Client: How does a nanobody grip a site where greasy side chains lie among charged ones and exposed backbone? The target is the molybdopterin synthase sulfur carrier subunit from Bacteroidota.

Target sequence: MKAEVRVLYFGAAQEATGKSEETIMAADTASLRNQLISRYPALKQIPFRMALNRTLLKGDSGLQKSDTIAIMPPFQGG

Starting nanobody: QVQLQESGGGLVQAGGSLRLSCAVSGSIFSILVTDWYRQAPGKQRELVASLHSSGITYYADSVKGRFTITRDNAKNTVYLQMNSLKPEDTAVYYCHAFVRLSPDRYTGYGYWGQGTQVTVSS

Predicted complex (target, then binder):
Amino acid sequence: MKAEVRVLYFGAAQEATGKSEETIMAADTASLRNQLISRYPALKQIPFRMALNRTLLKGDSGLQKSDTIAIMPPFQGG
Amino acid sequence: QVQLQESGGGLVQAGGSLRLSCAVSGSIFSILVTDWYRQAPGKQRELVASLHSSGITYYADSVKGRFTITRDNAKNTVYLQMNSLKPEDTAVYYCHAFVRLSPDRYTGYGYWGQGTQVTVSS
């Protein structure tokens, strides 16, 4: 079941998407990652991590309405 | 025409505090995200703190609980309050802002400051 989630872009993900945030329908973080890479091919070249509701994800997770996902490139700036 | 100017860096003893400032000037419609990066000698530049226009913040694990990013919208100035400083925090600190240039365009653009040196002595 897809949920309406808020996606926030940090670091190099801002330039890759041209956006600071957007709303996306996704069932889980794995499908969200695939949608983002499909829509923004430049993200494929950035080994970004995701945080769900301010918690850095260690694996995939399901999503619920109004969840917030932060897209965070590596902290080492490169 | 967008310019970022950092200030507030300097030499401080371990355990001390500094507040960095970054003034954003030029023709902009709105600031979407403000960030602080740092680069230590021989290391890659790393993201230290971010403040999203929604109010959501993010901090690198190495500084969480010690650093606080804030913004004064009236002055278009972002701050990094650095407490309990350690020698490992020694680096050039760079301000970065992701901005929207006009109300007619949703695309954002990133701009960098020239950096300010922070040196923490033991």
């Amino acid at each position: 079941m897809k949920a309406e989630v808020r996606v926030l872009y940090f670091g190099a993900a801002q330039e890759a998407t041209g956006k600071s945030e957007e709303t996306i329908m996704a069932a889980d973080t794995a499908s969200l990652r695939n949608q983002l890479i499909s829509r923004y091919p430049a993200l494929k070249q950035i080994p970004f991590r995701m945080a769900l509701n301010r918690t850095l994800l260690k694996g995939d997770s399901g999503l619920q309405k109004s969840d917030t996902i932060a897209i965070m490139p590596p902290f080492q700036g490169g | 025409q967008v310019q970022l100017q950092e200030s507030g860096g300097g030499l401080v003893q371990a355990g001390g505090s500094l507040r960095l400032s970054c003034a954003v000037s030029g023709s902009i419609f709105s600031i979407l995200v403000t960030d602080w990066y740092r680069q230590a000698p021989g290391k890659q530049r790393e993201l230290v703190a971010s403040l999203h226009s929604s109010g959501i913040t993010y901090y690198a694990d190495s500084v969480k609980g010690r650093f606080t990013i804030t913004r004064d919208n009236a002055k278009n100035t972002v701050y990094l309050q650095m407490n309990s400083l350690k020698p490992e925090d020694t680096a050039v600190y760079y301000c970065h802002a992701f901005v929207r240039l006009s109300p007619d365009r949703y695309t954002g653009y990133g701009y960098w400051g020239q950096g300010t040196q922070v040196t923490v002595s033991s």

Consultant: In general, it must bury the greasy parts without stranding polar groups. Every structure and binding effect here comes from computation, not measurement. Numbering runs sequentially along each chain, not by an antibody scheme.

Client: The first trial changes the binder's Leu32 to Tyr and Val33 to Leu. Would this variant be preferred over the start?

Consultant: No, the start is predicted to bind better. Both edits enlarge CDR1 side chains, but neither design settles into a reliable pose, so contacts cannot explain the loss.

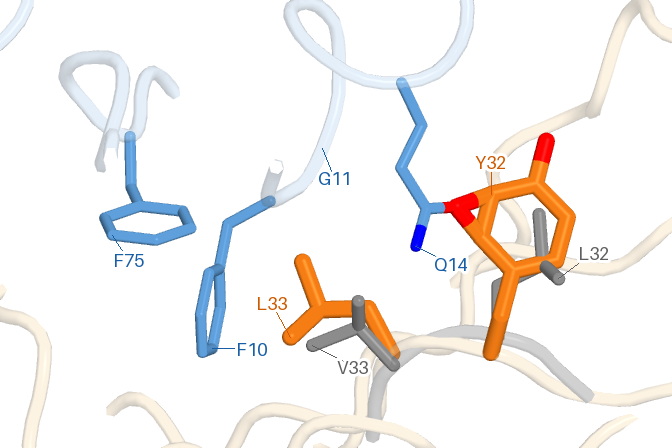
Leu32 to Tyr and Val33 to Leu near target Phe10, Gly11, Gln14 and Phe75, the old binder overlaid on the new pose, with old side chains gray, new ones orange and target residues blue. Throughout, dashed lines are the polar contacts of just the one model drawn; a bond that most other predictions lack is treated as absent in the text.

Client: Were the start to carry Leu32 to Val and, in CDR3, Gly110 to Ala, how would it fare?

Consultant: Likely worse, by prediction. Again there is no dependable pose to interpret, and the start remains the best design so far.

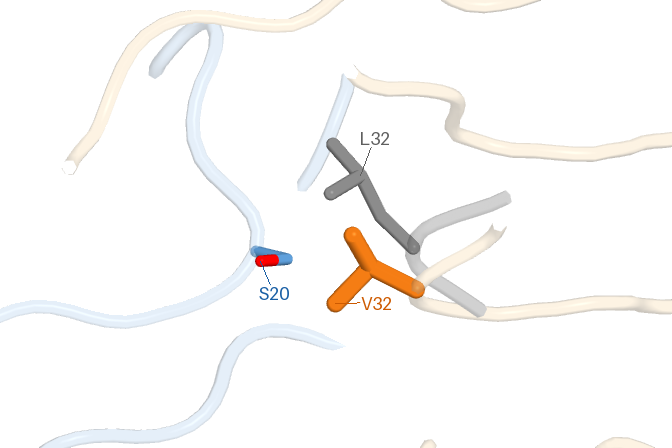
Leu32 to Val beside target Ser20.

Client: After Leu32 to Asn, Ile56 to Tyr, Tyr58 to Leu and Asp104 to Ser, does the binder attach better?

Consultant: Yes, far better in the prediction, and all four carry forward. A defined pose appears. Asn32 hydrogen-bonds to the target's Gln14 and the backbone of Tyr9 and Gly11, which a leucine side chain cannot do. In CDR2, Tyr56 lies against target Leu8, Phe10, Arg54, Thr68 and Ala70 and bonds to Arg54's backbone, while Leu58 meets Arg54 and Met72. Ser104 makes no lasting contact. Covering this largely nonpolar strand surface plausibly helps, but no edit can be credited alone.

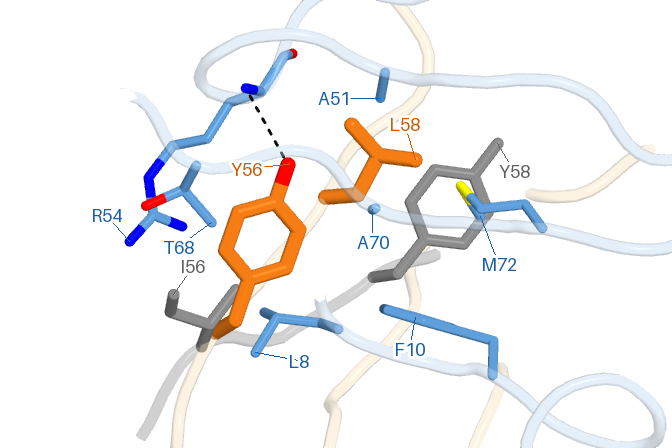
Ile56 to Tyr and Tyr58 to Leu among target Leu8, Phe10, Arg54, Thr68, Ala70 and Met72.

Client: Do Ser54 to Gly and Tyr56 to Leu tend to improve or spoil binding?

Consultant: They are predicted to spoil it badly, and the pose becomes uncertain. The binder's Ser54 only grazes target Arg6, Leu8 and Glu21, whereas Tyr56 covers a broad patch. Leucine may be too small to replace the ring, and glycine may loosen the loop.

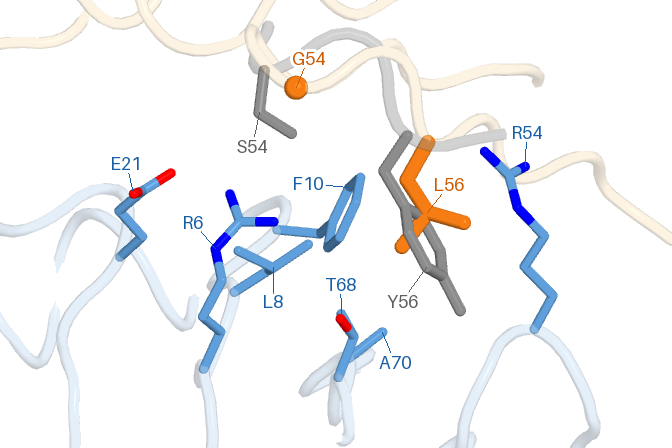
Tyr56 to Leu and Ser54 to Gly near target Arg6, Leu8, Phe10, Glu21 and Arg54.

Client: Judge Val33 to Ile with Arg100 to His: does binding drop?

Consultant: Yes, predicted binding drops, with no trustworthy pose. Val33 rests on target Phe10, and Arg100 in CDR3 just brushes Gln14. An extra carbon might crowd Phe10, though the histidine could also be responsible.

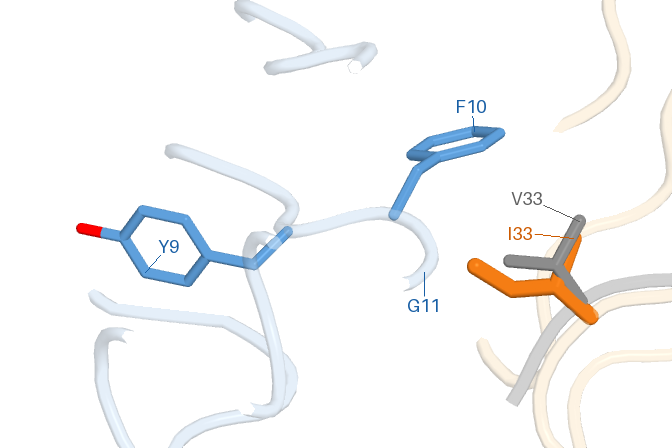
Val33 to Ile, overlaid on the earlier pose, by target Tyr9, Phe10 and Gly11.

Client: Would Ser50 to Leu with Tyr106 to Arg be preferred over the best design so far?

Consultant: No, the unedited design is predicted to bind far better. Ser50 in CDR2 lightly touches target Phe10, and Tyr106 in CDR3 skims Glu15 and Gly18. The variant has no clear pose, and such faint contacts explain little, although leucine may not fit beside Phe10.

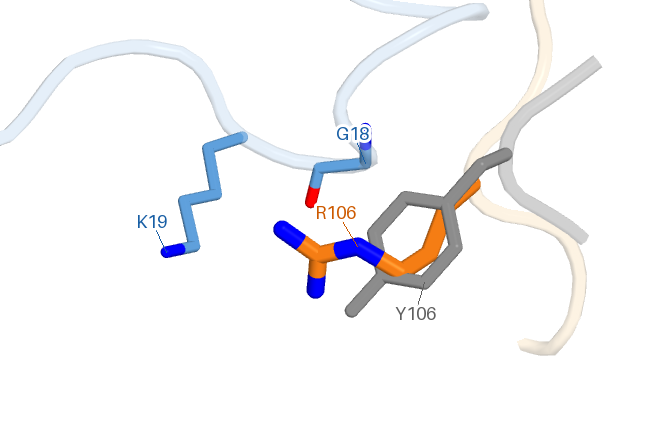
Tyr106 to Arg, overlaid on the earlier pose, near target Gly18 and Lys19.

Client: How would the binder fare with His52 to Asn and Leu58 to Pro?

Consultant: Likely much worse, and the model finds no firm pose. His52 presses on target Leu8 and Phe10 while hydrogen-bonding to the backbone of Tyr9 and Ser20. Asparagine keeps polarity but lacks the ring. Proline gives up leucine's reach toward Arg54 and Met72 and may distort the binder's strand.

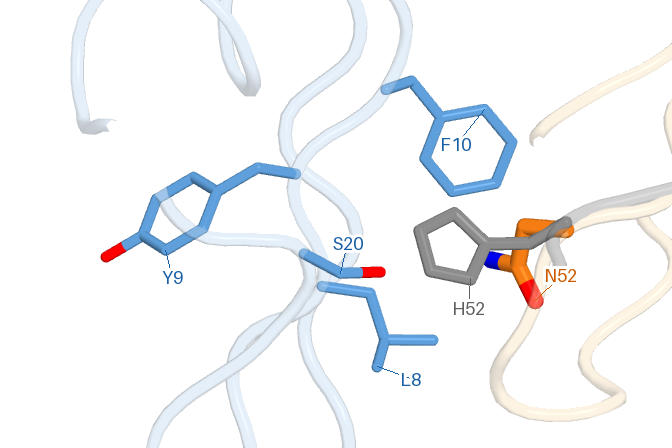
His52 to Asn, overlaid on the earlier pose, with target Leu8, Tyr9, Phe10 and Ser20.

Client: After Tyr56 to Phe and Phe98 to Trp, does it attach better?

Consultant: Yes, it is predicted to, and both edits stay. In CDR3, Phe98 meets only target Gly11, while the larger Trp98 also reaches Ala12 and Glu15. Phe56 keeps Leu8, Phe10, Thr68 and Ala70 but gives up the packing and hydrogen bond with Arg54, and Leu58 gains Ala51. That bond seems dispensable here, perhaps offset by tryptophan's wider coverage.

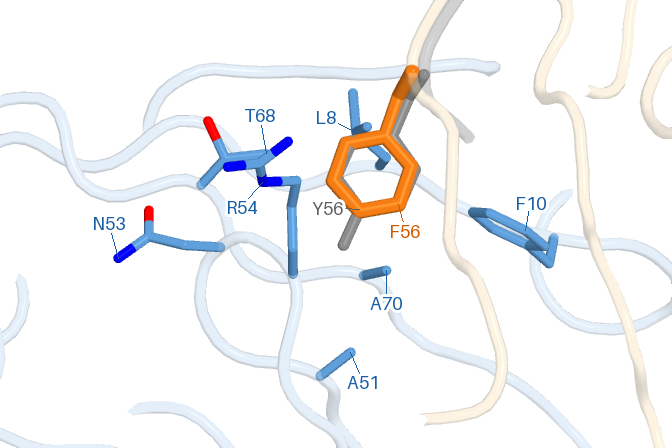
Tyr56 to Phe among target Leu8, Phe10, Arg54, Thr68 and Ala70.

Client: Do Arg105 to Thr and Tyr106 to Val, both in CDR3, improve or spoil binding?

Consultant: They tend to improve predicted binding, so both are kept. By now Arg105 bonds to the backbone of target Glu15 and Ala16, and Tyr106 packs against Glu15 and bonds to it through its own backbone. Afterwards Thr105 has no stable contact, Val106 sits on Gly18, and Asn32 loses its bond to Gln14. With hydrogen bonds disappearing, the contacts do not account for the gain.

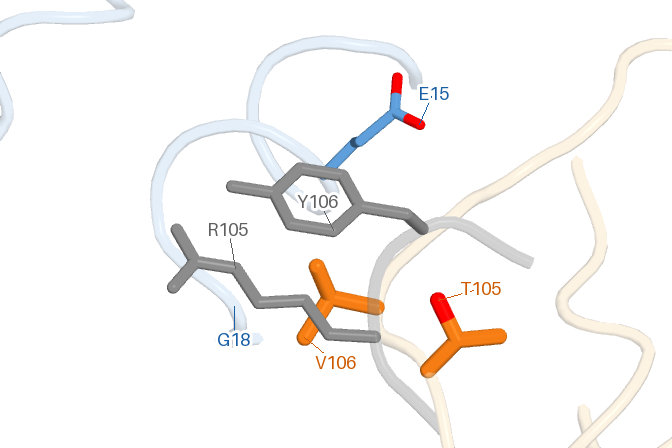
Arg105 to Thr and Tyr106 to Val near target Glu15 and Gly18, the old binder overlaid on the new pose.

Client: Judge Asp35 to Ser with Phe56 to Tyr: does binding drop?

Consultant: No, predicted binding climbs, making this the best design so far. Position 35 in CDR1 has no steady target contact either way, and both rings at 56 cover the same residues, Arg54 included. But the pose shifts: Asn32 trades Tyr9, Gly11 and Gln14 for a hydrogen bond to target Ser20, and the framework's Leu47 gains Pro73 and Phe75. That new nonpolar packing may explain the gain, though which edit brings it about is unclear.

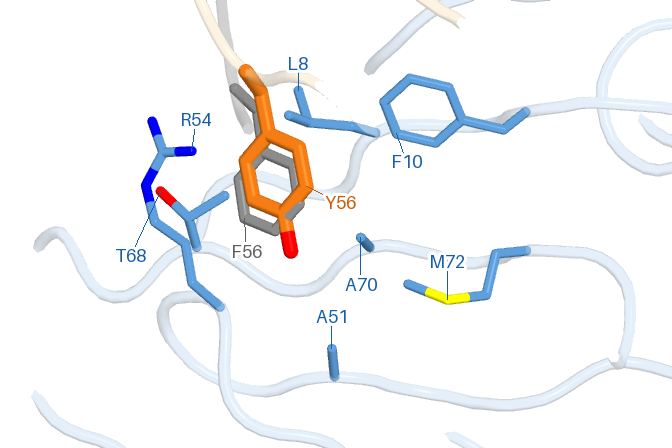
Phe56 to Tyr among target Leu8, Phe10, Arg54, Thr68 and Ala70.

Client: Would a variant with Tyr56 to Met and Thr57 to Asp be preferred?

Consultant: No, the best design so far is predicted to bind better. Met56 keeps most of the ring's partners but misses target Thr68, and Asp57, like threonine, only grazes Arg54. Val33 gains Gln14 and Gly55's backbone bonds to Arg54, but Leu47 loses Pro73 and His52 loses a hydrogen bond to Glu21. A flexible chain may seat CDR2 less well than a flat ring.

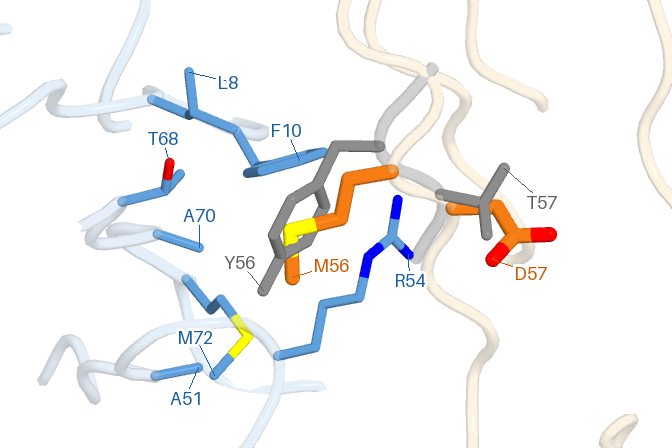
Tyr56 to Met and Thr57 to Asp near target Leu8, Phe10, Arg54, Thr68 and Ala70.

Client: Were it to carry Leu58 to Met, Tyr59 to Phe, Thr107 to Ile and Gly108 to Asn, how would it fare?

Consultant: Likely far worse, with no credible pose predicted. Leu58 now nestles against target Phe10, Met72 and Phe75, and Gly108 makes a backbone-to-backbone hydrogen bond with Gly18. Tyr59 and Thr107 just skim Phe75 and Gly18, respectively. Disturbing leucine's fit or glycine's backbone freedom could each be costly.

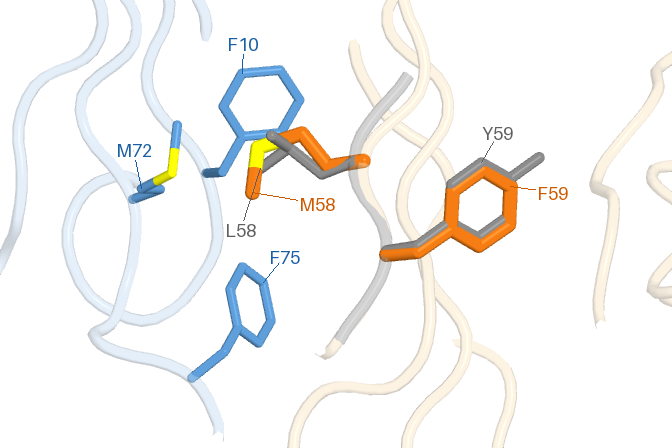
Leu58 to Met and Tyr59 to Phe, overlaid on the earlier pose, by target Phe10, Met72 and Phe75.

Client: After Ser54 to Gly and Gly110 to Ser, does it attach better?

Consultant: No, far less well in the prediction. Ser110 turns a faint touch on target Glu15 into a hydrogen bond, Val33 gains Gln14 and His52 packs against Ser20. However, Gly54 loses serine's light contact with Arg6 and Leu8, and the His52 bond to Glu21 goes. Both variants with Gly54 fare badly, hinting that serine steadies CDR2, though neither isolates it.

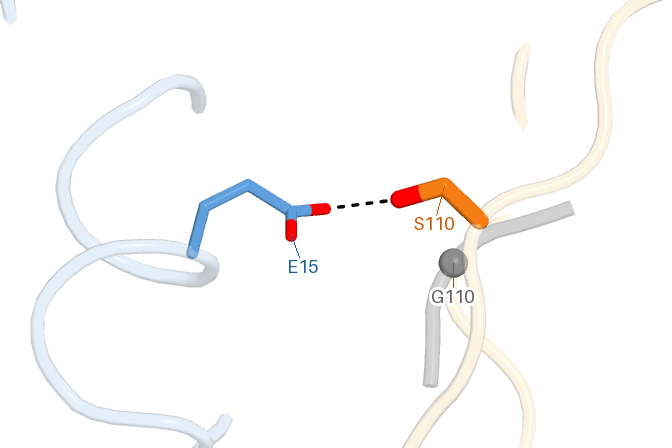
Gly110 to Ser beside target Glu15.

Client: Do Tyr56 to Thr, Tyr59 to Phe, Val106 to Leu and Thr107 to Tyr improve or spoil binding?

Consultant: They spoil predicted binding severely. Thr56 retains target Leu8 and Phe10 but loses Arg54, Thr68 and Ala70, and His52 again lets go of Glu21. Phe59 still grazes Phe75, Leu106 extends valine's light contacts to Glu21 and Glu22, and Tyr107 now leans on Gly18 and Lys19. These CDR3 additions seemingly cannot replace the ring's coverage.

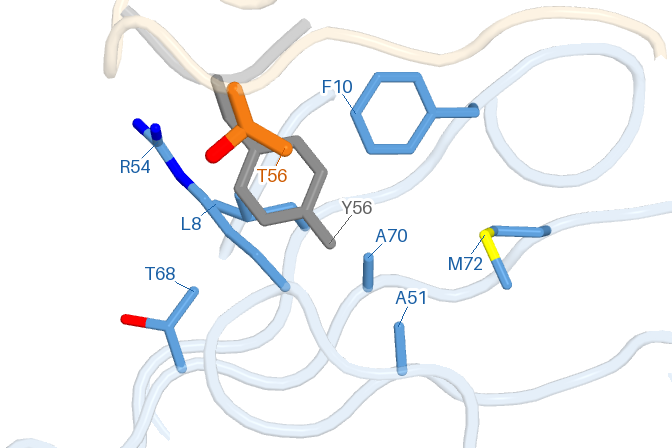
Tyr56 to Thr among target Leu8, Phe10, Arg54, Thr68 and Ala70.

Client: Judge Ser53 to Ala with Leu58 to Phe: does binding drop?

Consultant: Yes, predicted binding drops steeply. Ala53 loses serine's slight contact with target Glu21. Phe58 keeps Met72 but loses Phe10 and Phe75, and the framework's Leu47 and Ala60 also part from Phe75. The rigid ring probably fits poorly where branched leucine slots in.

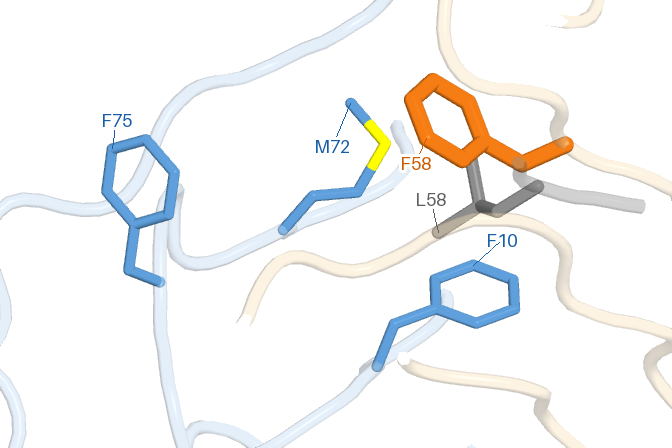
Leu58 to Phe with target Phe10, Met72 and Phe75.

Client: Would Ser54 to Lys, Leu58 to Gly, Tyr59 to Arg and Gly110 to Asp be preferred?

Consultant: No, the best design so far is predicted to bind far better, and the variant lacks a settled pose. Gly58 removes the side chain that meets target Phe10, Met72 and Phe75. The other edits put charges at lightly touching positions: Lys54 near Arg6, Arg59 near Phe75 and Asp110 near Glu15. Lost packing and like-charge repulsion are both plausible causes.

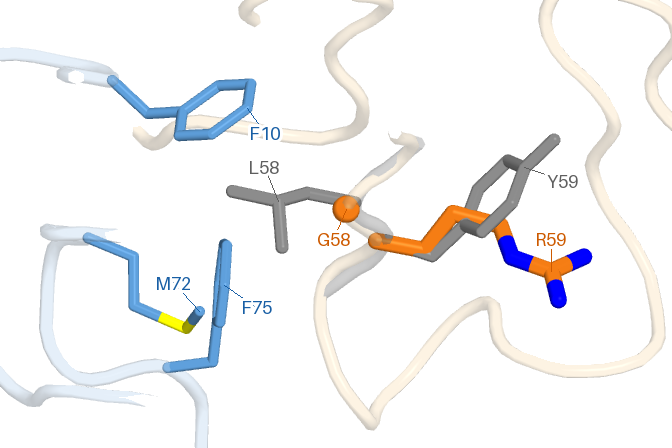
Leu58 to Gly and Tyr59 to Arg, overlaid on the earlier pose, by target Phe10, Met72 and Phe75.

Client: Which design is best overall?

Consultant: The one reached with Asp35 to Ser and Phe56 to Tyr. It has a confident modelled interface and is predicted to bind far better than the start, carrying Asn32, Ser35, Tyr56, Leu58, Trp98, Ser104, Thr105 and Val106.

Final sequence: QVQLQESGGGLVQAGGSLRLSCAVSGSIFSINVTSWYRQAPGKQRELVASLHSSGYTLYADSVKGRFTITRDNAKNTVYLQMNSLKPEDTAVYYCHAWVRLSPSTVTGYGYWGQGTQVTVSS

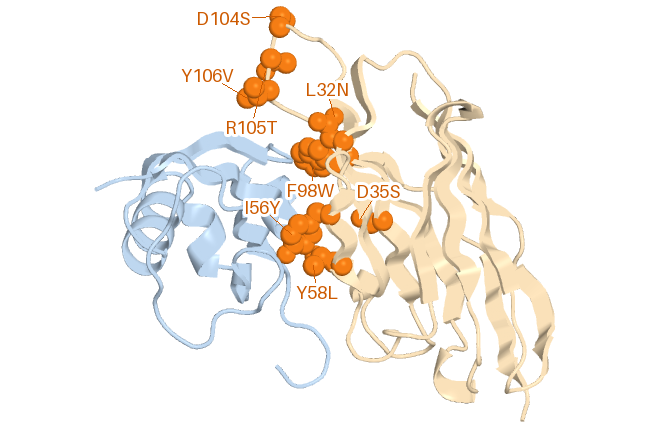
The final complex, target pale blue and binder pale orange, with side chains that differ from the start as orange spheres.

Client: What does this target want from a binder?

Consultant: The predictions favor enclosing target Phe10 with the binder's Val33, Ser50, His52, Tyr56 and Leu58. Position 56 suits an aromatic ring spanning Leu8 to Ala70, and 58 suits leucine against Met72 and Phe75, with framework Leu47 and Ala60 also covering Phe75. At the polar edge, they favor Asn32 bonding to Ser20, His52 packing while bonding to Glu21 and Ser20's backbone, broad Trp98 against Gln14, Glu15 and the following loop, and Gly108 pairing with Gly18's backbone.

Since the edits come in groups, the cautions are inferences: avoid nonaromatic residues at 56, replacing Leu58 or His52, glycine at 54, and more bulk at 33, 50 or 110. An added peripheral contact is no guarantee of better predicted binding, especially when CDR2 gives up contacts of its own.